The target was a TonB dependent receptor from Sphingomonadaceae.

Target sequence: MRVRSTARGKSSGRQHLIARIGDTLNLGANDTYTHRDLDDPGNAAFQPTGVPTHKGFAYADWSPIERLHVVPNIDIASDRWTVNTAGTRYYRTGSYVLANLRIDYELIDGLVVGVGGRNLFNDTYQLADGFPEPGRSFFLSVKAQY

Starting binder: MTVYLLIRFFPGGWLIIYLIIFGEDDNGNPYAQVTRYRFENGRVTRSYAIFPIDDDDPDLSDDQLFDYFDELFR

Here is the predicted structure of the unmutated complex.
């Protein structure tokens, strides 16, 4: 006898909000809502893993002088289903609030250099069972547009 | 076309380098070619993928894009 998986559906939606304050400051936020309704007939405990119900982002883009952008930003996620290593127990984890900063400068038209940091408050979180995500990190960037 | 190079430094002295090329196919559909190098404990791991870009996210910041790729290559 063949057993078939039954998927009841997936729905998602995204909201965006933008506010401009004078000539030098833009604020933005977005949220992605995802709902999945999946079953595994061979496993009554099954839950769909890996995707948070809400994943959000908020930022301020401040340009006090031309070519310079100072962008504090926040990554937010609700928890998600995760499964233990044995594959037998599902639980919720992986929510976070991460504060970040990026500073970009356009050296010449179409060439932007940047510096920044991610997870500046060194929040501890995991997305997979037993694998904590990295803490605070820093970056340098170069972006060229033709 | 946009070329984006990002170097991310982590505690413990390891780092990740992203090289991302944003372009369009022959039909004008946006895509990204993403190369990721991970340098840890004297080892280099290279990952590569090509992604179509979702038009539903026209206002994604660079920070959101790198977060997306970090989760994808995990």
């Amino acid at each position: 006898m063949r057993v078939r998986s039954t998927a009841r559906g997936k729905s998602s939606g995204r909201q965006h909000l933008i506010a401009r304050i004078g000539d030098t400051l833009n604020l933005g936020a977005n949220d992605t809502y995802t709902h999945r309704d999946l079953d595994d007939p061979g496993n009554a405990a099954f839950q769909p893993t890996g995707v948070p119900t809400h994943k959000g982002f908020a930022y301020a883009d401040w340009s006090p002088i031309e070519r310079l952008h100072v962008v504090p930003n926040i990554d937010i996620a609700s928890d998600r289903w995760t499964v233990n290593t044995a594959g037998t127990r599902y639980y919720r984890t992986g929510s976070y609030v991460l504060a970040n900063l990026r500073i970009d400068y356009e050296l010449i038209d179409g060439l932007v250099v940047g510096v920044g940091g991610r997870n500046l408050f060194n929040d501890t979180y995991q997305l997979a069972d037993g694998f904590p995500e990295p803490g605070r990190s820093f970056f340098l960037s170069v972006k060229a547009q033709y | 076309m946009t070329v984006y190079l990002l170097i991310r430094f982590f505690p413990g002295g390891w780092l990740i380098i992203y090289l991302i090329i944003f372009g369009e196919d022959d039909n004008g559909n946006p895509y990204a070619q993403v190369t990721r190098y991970r340098f840890e404990n004297g080892r280099v791991t290279r990952s590569y993928a090509i992604f179509p870009i979702d038009d539903d996210d026209p206002d994604l910041s660079d920070d959101q894009l790198f977060d997306y790729f970090d989760e994808l290559f995990r």

All the structures and binding effects you will meet here were computed, and none was measured.

## Step 1: positions 59 and 63

Swapping in D to W at position 59 and D to T at position 63 left the binder with about the same predicted binding as the starting design, the current lead. The binder's loop residue 59 had no steady partner before, and as W it rested against the target's Y59. On the first helix, T63 still touched the target's F57 but gave up the hydrogen bond to N73 and salt bridge with R102. Gain and loss may have cancelled, or both may have mattered little.

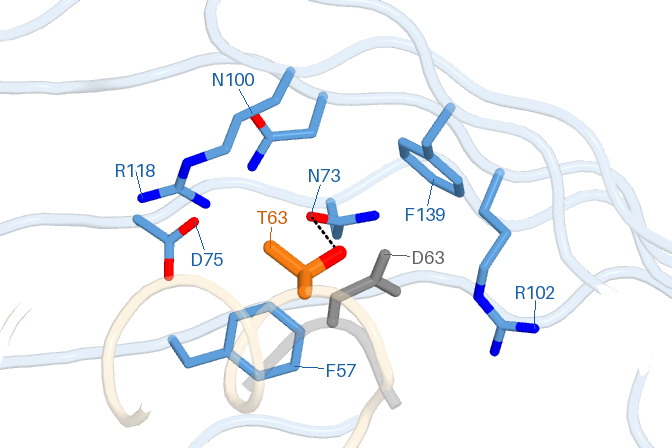
D to T at binder position 63 near the target's F57, N73 and R102, with the old side chain gray, the new one orange and target residues blue. Here and below, any dashes link polar atoms that lie close in one sampled model; the description keeps to bonds found in a majority of the models.

## Step 2: positions 8 and 9

By the model's reckoning, the variant with R to Y at position 8 and F to R at position 9 was a weaker binder than the current lead. Both sat in the binder's first strand, which paired with a target strand. Y8 removed a positive charge near the target's R118 but lost the hydrogen bond to S137. R9 kept its backbone bond to the target's F138 and lost contact with L140. A charge beside those greasy residues was plausibly costly, though either mutation could have been responsible.

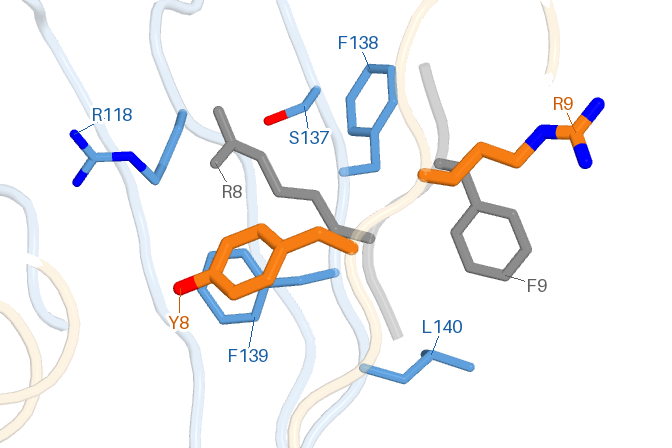
R to Y at binder position 8 and F to R at position 9, with the target's R118, S137, F138 and L140.

## Step 3: position 63

Introducing D to Q at position 63 gave no real shift in predicted binding. The neutral Q63 left the target's F57, N73 and R102 and leaned on R118, while the binder's Y4 picked up a hydrogen bond to R102. So the salt bridge looked dispensable.

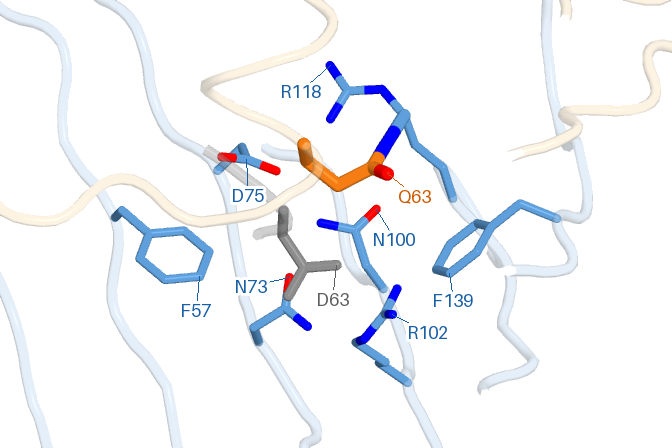
D to Q at binder position 63, with the target's F57, N73, R102 and R118.

## Step 4: positions 9 and 63

With F to Y at position 9 and D to V at position 63 swapped in, the binder was expected to bind much like the current lead. Y9 held the backbone bond to the target's F138 but no longer touched L140. V63, with no polar group on its side chain, kept only the target's F57. The helix site appeared tolerant once again.

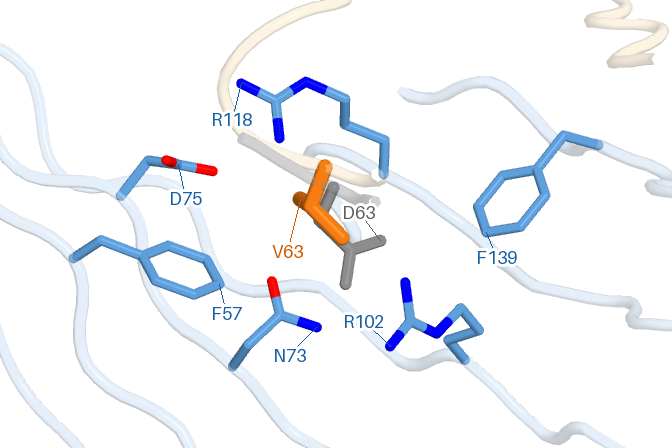
D to V at binder position 63, with the target's F57, N73 and R102.

## Step 5: position 64

The model rated the Q to R variant at position 64 about as good a binder as the current lead. This helix residue stayed against the target's F57 and added a salt bridge with D75. Elsewhere, the binder's Y4 and D63 lost their packing with the target's S141 and N73, respectively. A sensible charge pair brought no net reward.

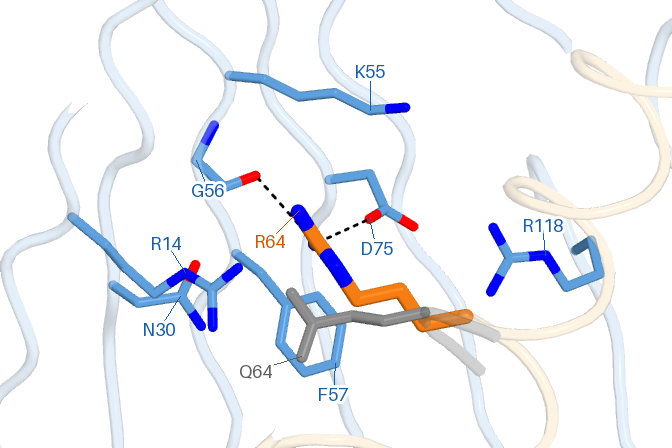
Q to R at binder position 64, with the target's K55, F57 and D75.

## Step 6: position 9

Introducing F to Y at position 9 on its own left computed binding essentially unchanged. As before, the backbone bond to the target's F138 survived and the contact with L140 went. That suggested the lost L140 contact was not, by itself, what had hurt in step 2.

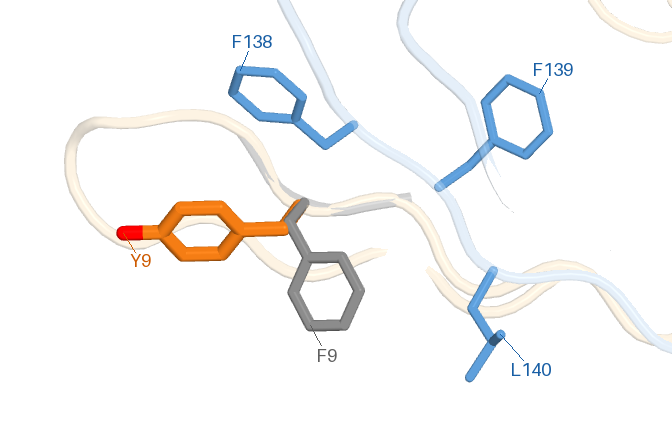
F to Y at binder position 9, with the target's F138, F139 and L140.

## Step 7: position 1

Swap in M to G at position 1, and the prediction was a stronger binder. At the tip of the first strand, G1 kept the backbone bond to the target's Y146, and the binder's V3 now settled against that ring. Removing the long side chain may have made room, although contacts farther away shifted too: the binder's R74 reached the target's L127, and its D63 lost the hydrogen bond to N73. This variant became the current lead.

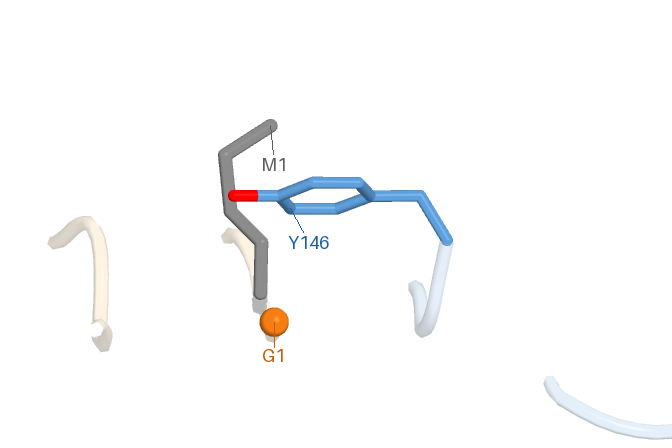
M to G at binder position 1, with the target's Y146.

## Step 8: positions 8 and 61

By the model's reckoning, the variant with R to H at position 8 and S to I at position 61 bound more strongly than the current lead. H8 kept the hydrogen bond to the target's S137 and the packing with R118 and F139, and added F138. Being mostly uncharged, it presumably eased repulsion from R118. In the loop before the helix, I61 covered the target's Y59 as well as F57, a natural place for a hydrophobic side chain. The binder's D63 also regained its hydrogen bond to the target's N73. Neither mutation could claim the credit alone, and both joined G1 in the current lead.

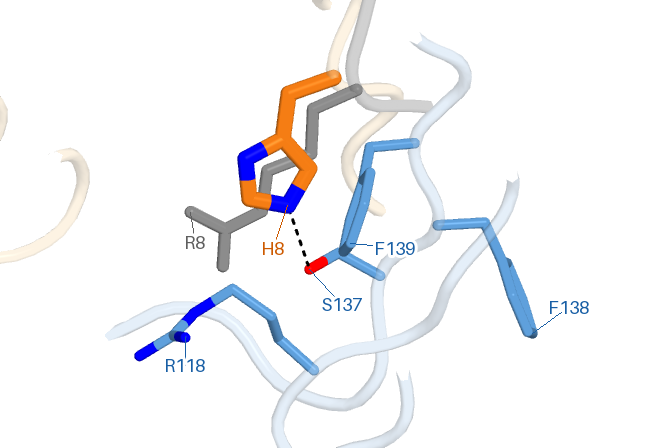
R to H at binder position 8, with the target's R118, S137, F138 and F139.

## Step 9: positions 63 and 68

Introducing D to E at position 63 and Y to F at position 68 brought a decline in predicted binding. The longer E63 kept the salt bridge with the target's R102 but lost the hydrogen bond to N73, and the binder's H8 slipped off R118. Helix position 68 had no steady target contact either way. Since earlier variants had shed the N73 bond harmlessly, the contacts offered no clear explanation.

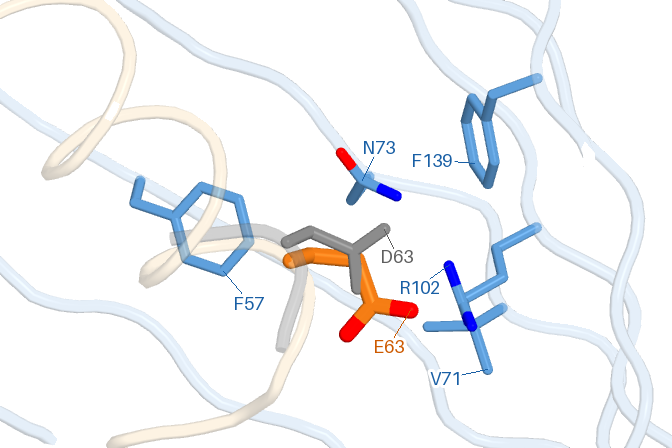
D to E at binder position 63, with the target's F57, N73 and R102.

## Step 10: positions 7 and 11

Swapping in I to E at position 7 and P to D at position 11 left a far weaker binder in the prediction. E7, in the middle of the paired strand, kept its backbone bond to the target's L140. Just past the strand, where P11 had only grazed the target, D11 gained a backbone bond and a salt bridge with R136. On contacts alone, you would have expected a gain. Perhaps an acid was badly placed in the hydrophobic stripe beside the target's L140, or losing proline loosened the loop; the pair could not settle that.

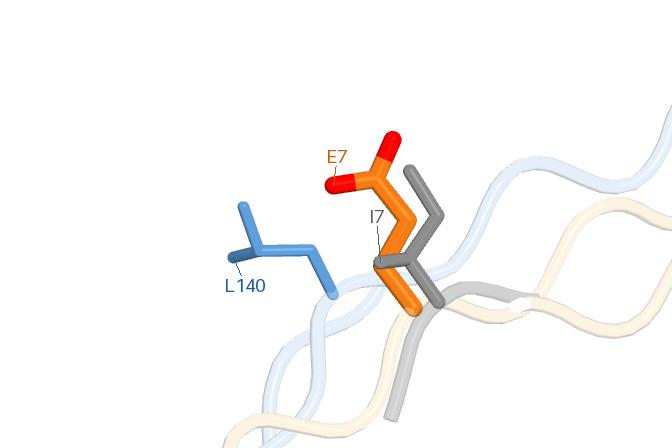
I to E at binder position 7, with the target's L140.

## Step 11: positions 10 and 61

In the model, the variant with F to W at position 10 and I to L at position 61 roughly matched the current lead. W10, at the strand's end, still lay against the target's P134 and S137, and L61 still covered F57 and Y59. Some neighboring contacts shifted, but these conservative mutations seemed to do the same jobs.

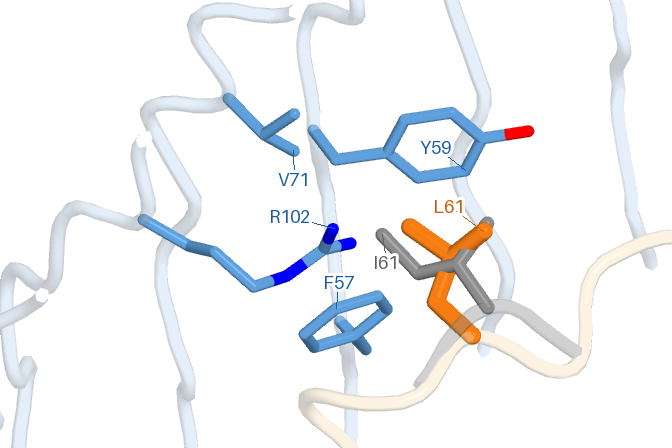
I to L at binder position 61, with the target's F57 and Y59.

## Step 12: positions 11 and 61

Introduce P to I at position 11 and I to F at position 61, and the result was a drop in computed binding. I11 only brushed the target's R136. F61 reached the target's V71 in addition to F57 and Y59, while the binder's L6 lost touch with S141. The ring may have been too bulky, or the branched I11 may have suited the loop poorly.

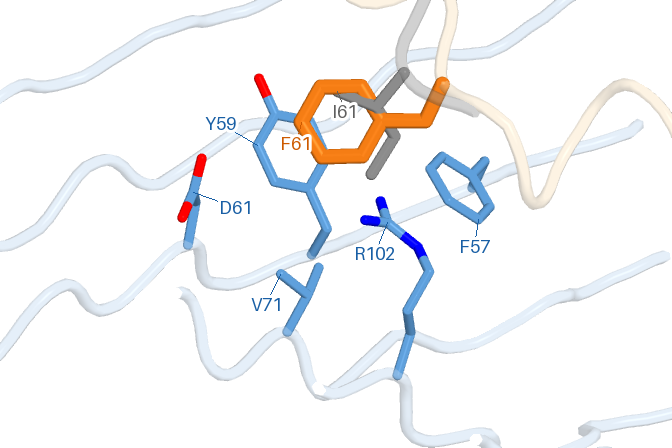
I to F at binder position 61, with the target's F57, Y59 and V71.

## Step 13: position 9

Swapped into the current lead, F to Y at position 9 left predicted binding about where it was. Y9 kept its backbone bond to the target's F138 but stopped packing against F138 and L140, while the binder's P11 moved against S137 and F138. The extra hydroxyl was tolerated in this background too.

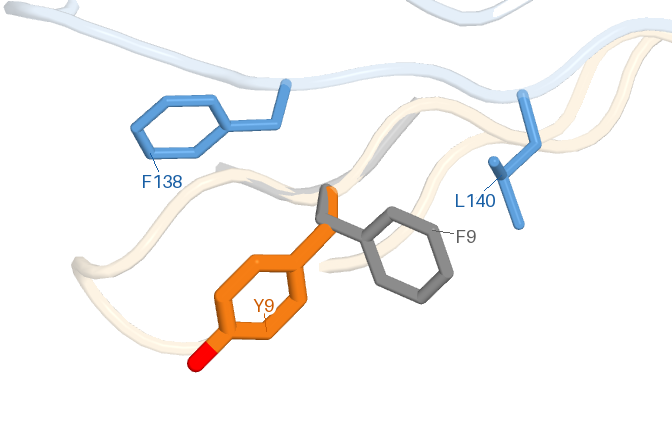
F to Y at binder position 9, with the target's F138 and L140.

## Step 14: position 7

By the model's reckoning, the I to M variant at position 7 was on a par with the current lead. M7 preserved the backbone bond to the target's L140. E had done so too, but M also kept the site hydrophobic, which fitted the suspicion about charge in step 10 without proving it.

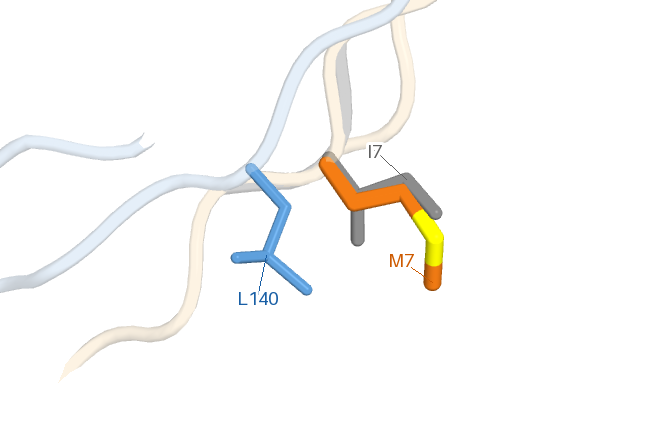
I to M at binder position 7, with the target's L140.

## Step 15: positions 3 and 6

Introducing V to M at position 3 and L to K at position 6 produced no clear shift in expected binding. M3 retained the backbone bond to the target's A144 and the contact with Y146. K6 lay against the target's F139 and S141, its carbon chain probably standing in for leucine. The binder's D62 also gained a salt bridge with the target's R102. This strand could therefore carry a new charge at position 6, on the face opposite positions 7 and 9.

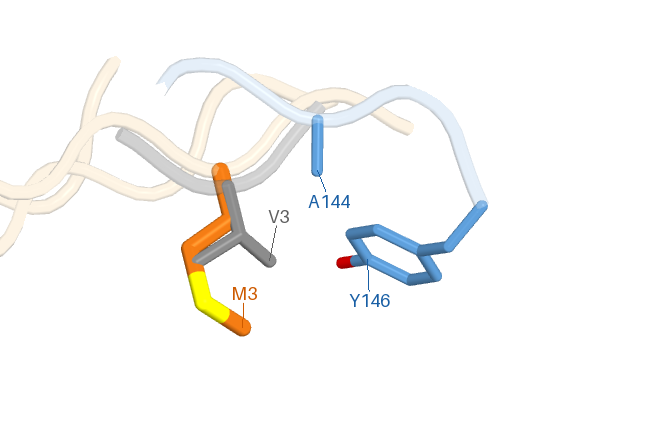
V to M at binder position 3, with the target's A144 and Y146.

## Step 16: position 11

With P to Q at position 11 swapped in, the binder was predicted to bind about like the current lead. Q11 replaced a glancing contact with hydrogen bonds to the target's N122 and the backbone of R136, while the binder's R74 lost its salt bridge with E133. Proline was apparently not essential, so its loss alone was an unlikely explanation for steps 10 and 12.

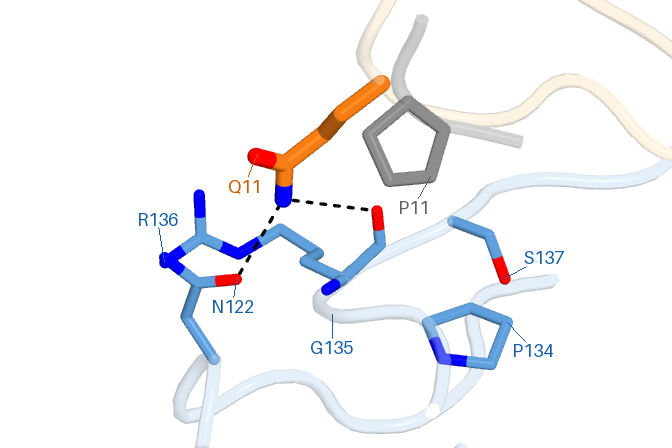
P to Q at binder position 11, with the target's N122 and R136.

## Step 17: positions 8 and 57

The model judged the variant with H to R at position 8 and D to E at position 57 a weaker binder than the current lead. R8 kept the hydrogen bond to the target's S137, but put positive charge back near R118 and lost packing with R118 and F138. In a binder loop, D57 had formed a salt bridge with the target's R14, which E57 scarcely reached. Either change could have contributed.

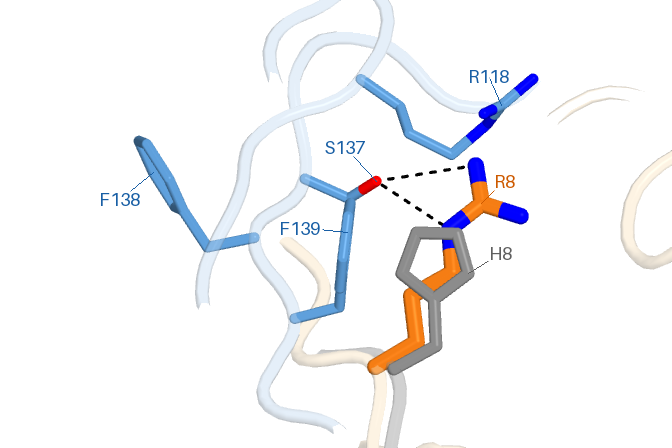
H to R at binder position 8, with the target's R118, S137, F138 and F139.

## What the target asked for

The best design came from step 8. It carried M to G at position 1, R to H at position 8 and S to I at position 61, and was predicted to bind far better than the start, with a confidently modelled interface.

Final binder: GTVYLLIHFFPGGWLIIYLIIFGEDDNGNPYAQVTRYRFENGRVTRSYAIFPIDDDDPDLIDDQLFDYFDELFR

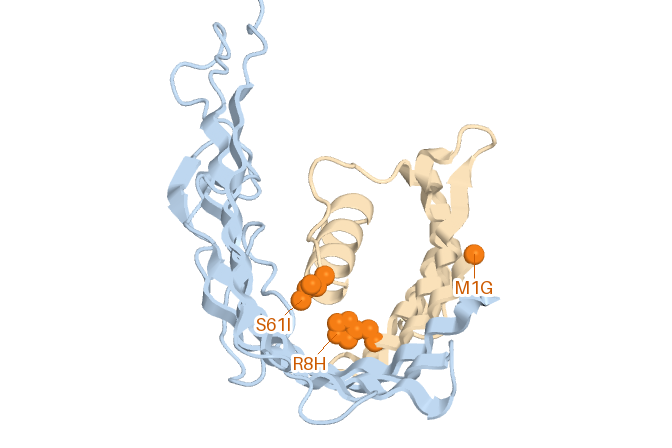
The whole final complex, with the target pale blue, the binder pale orange and the side chains that differ from the start as orange spheres.

The predictions favored a binder built on strand pairing, with positions 1, 3, 5, 7 and 9 bonded to the backbone of the target's Y146, A144, V142, L140 and F138. They preferred G to M at position 1, and accepted V or M at 3, I or M at 7, F or Y at 9, and F or W at 10. Their best combination placed H8 by the target's S137 and R118, and a medium-sized aliphatic residue, I or L, at position 61 over the target's F57 and Y59.

Around that core, the binder's acidic D57, D62, D63 and D67 met the target's basic R14, K143, R102 and the pair K55 and R118, respectively, although position 63 had accepted neutral residues in the starting design. Extra salt bridges did not by themselves improve predicted binding. The main things to avoid were charge at positions 7 and 9, a positive residue at 8, a bulky ring at 61, and lengthening the acids at 57 and 63, with the caution that each warning rested on mutations made in pairs.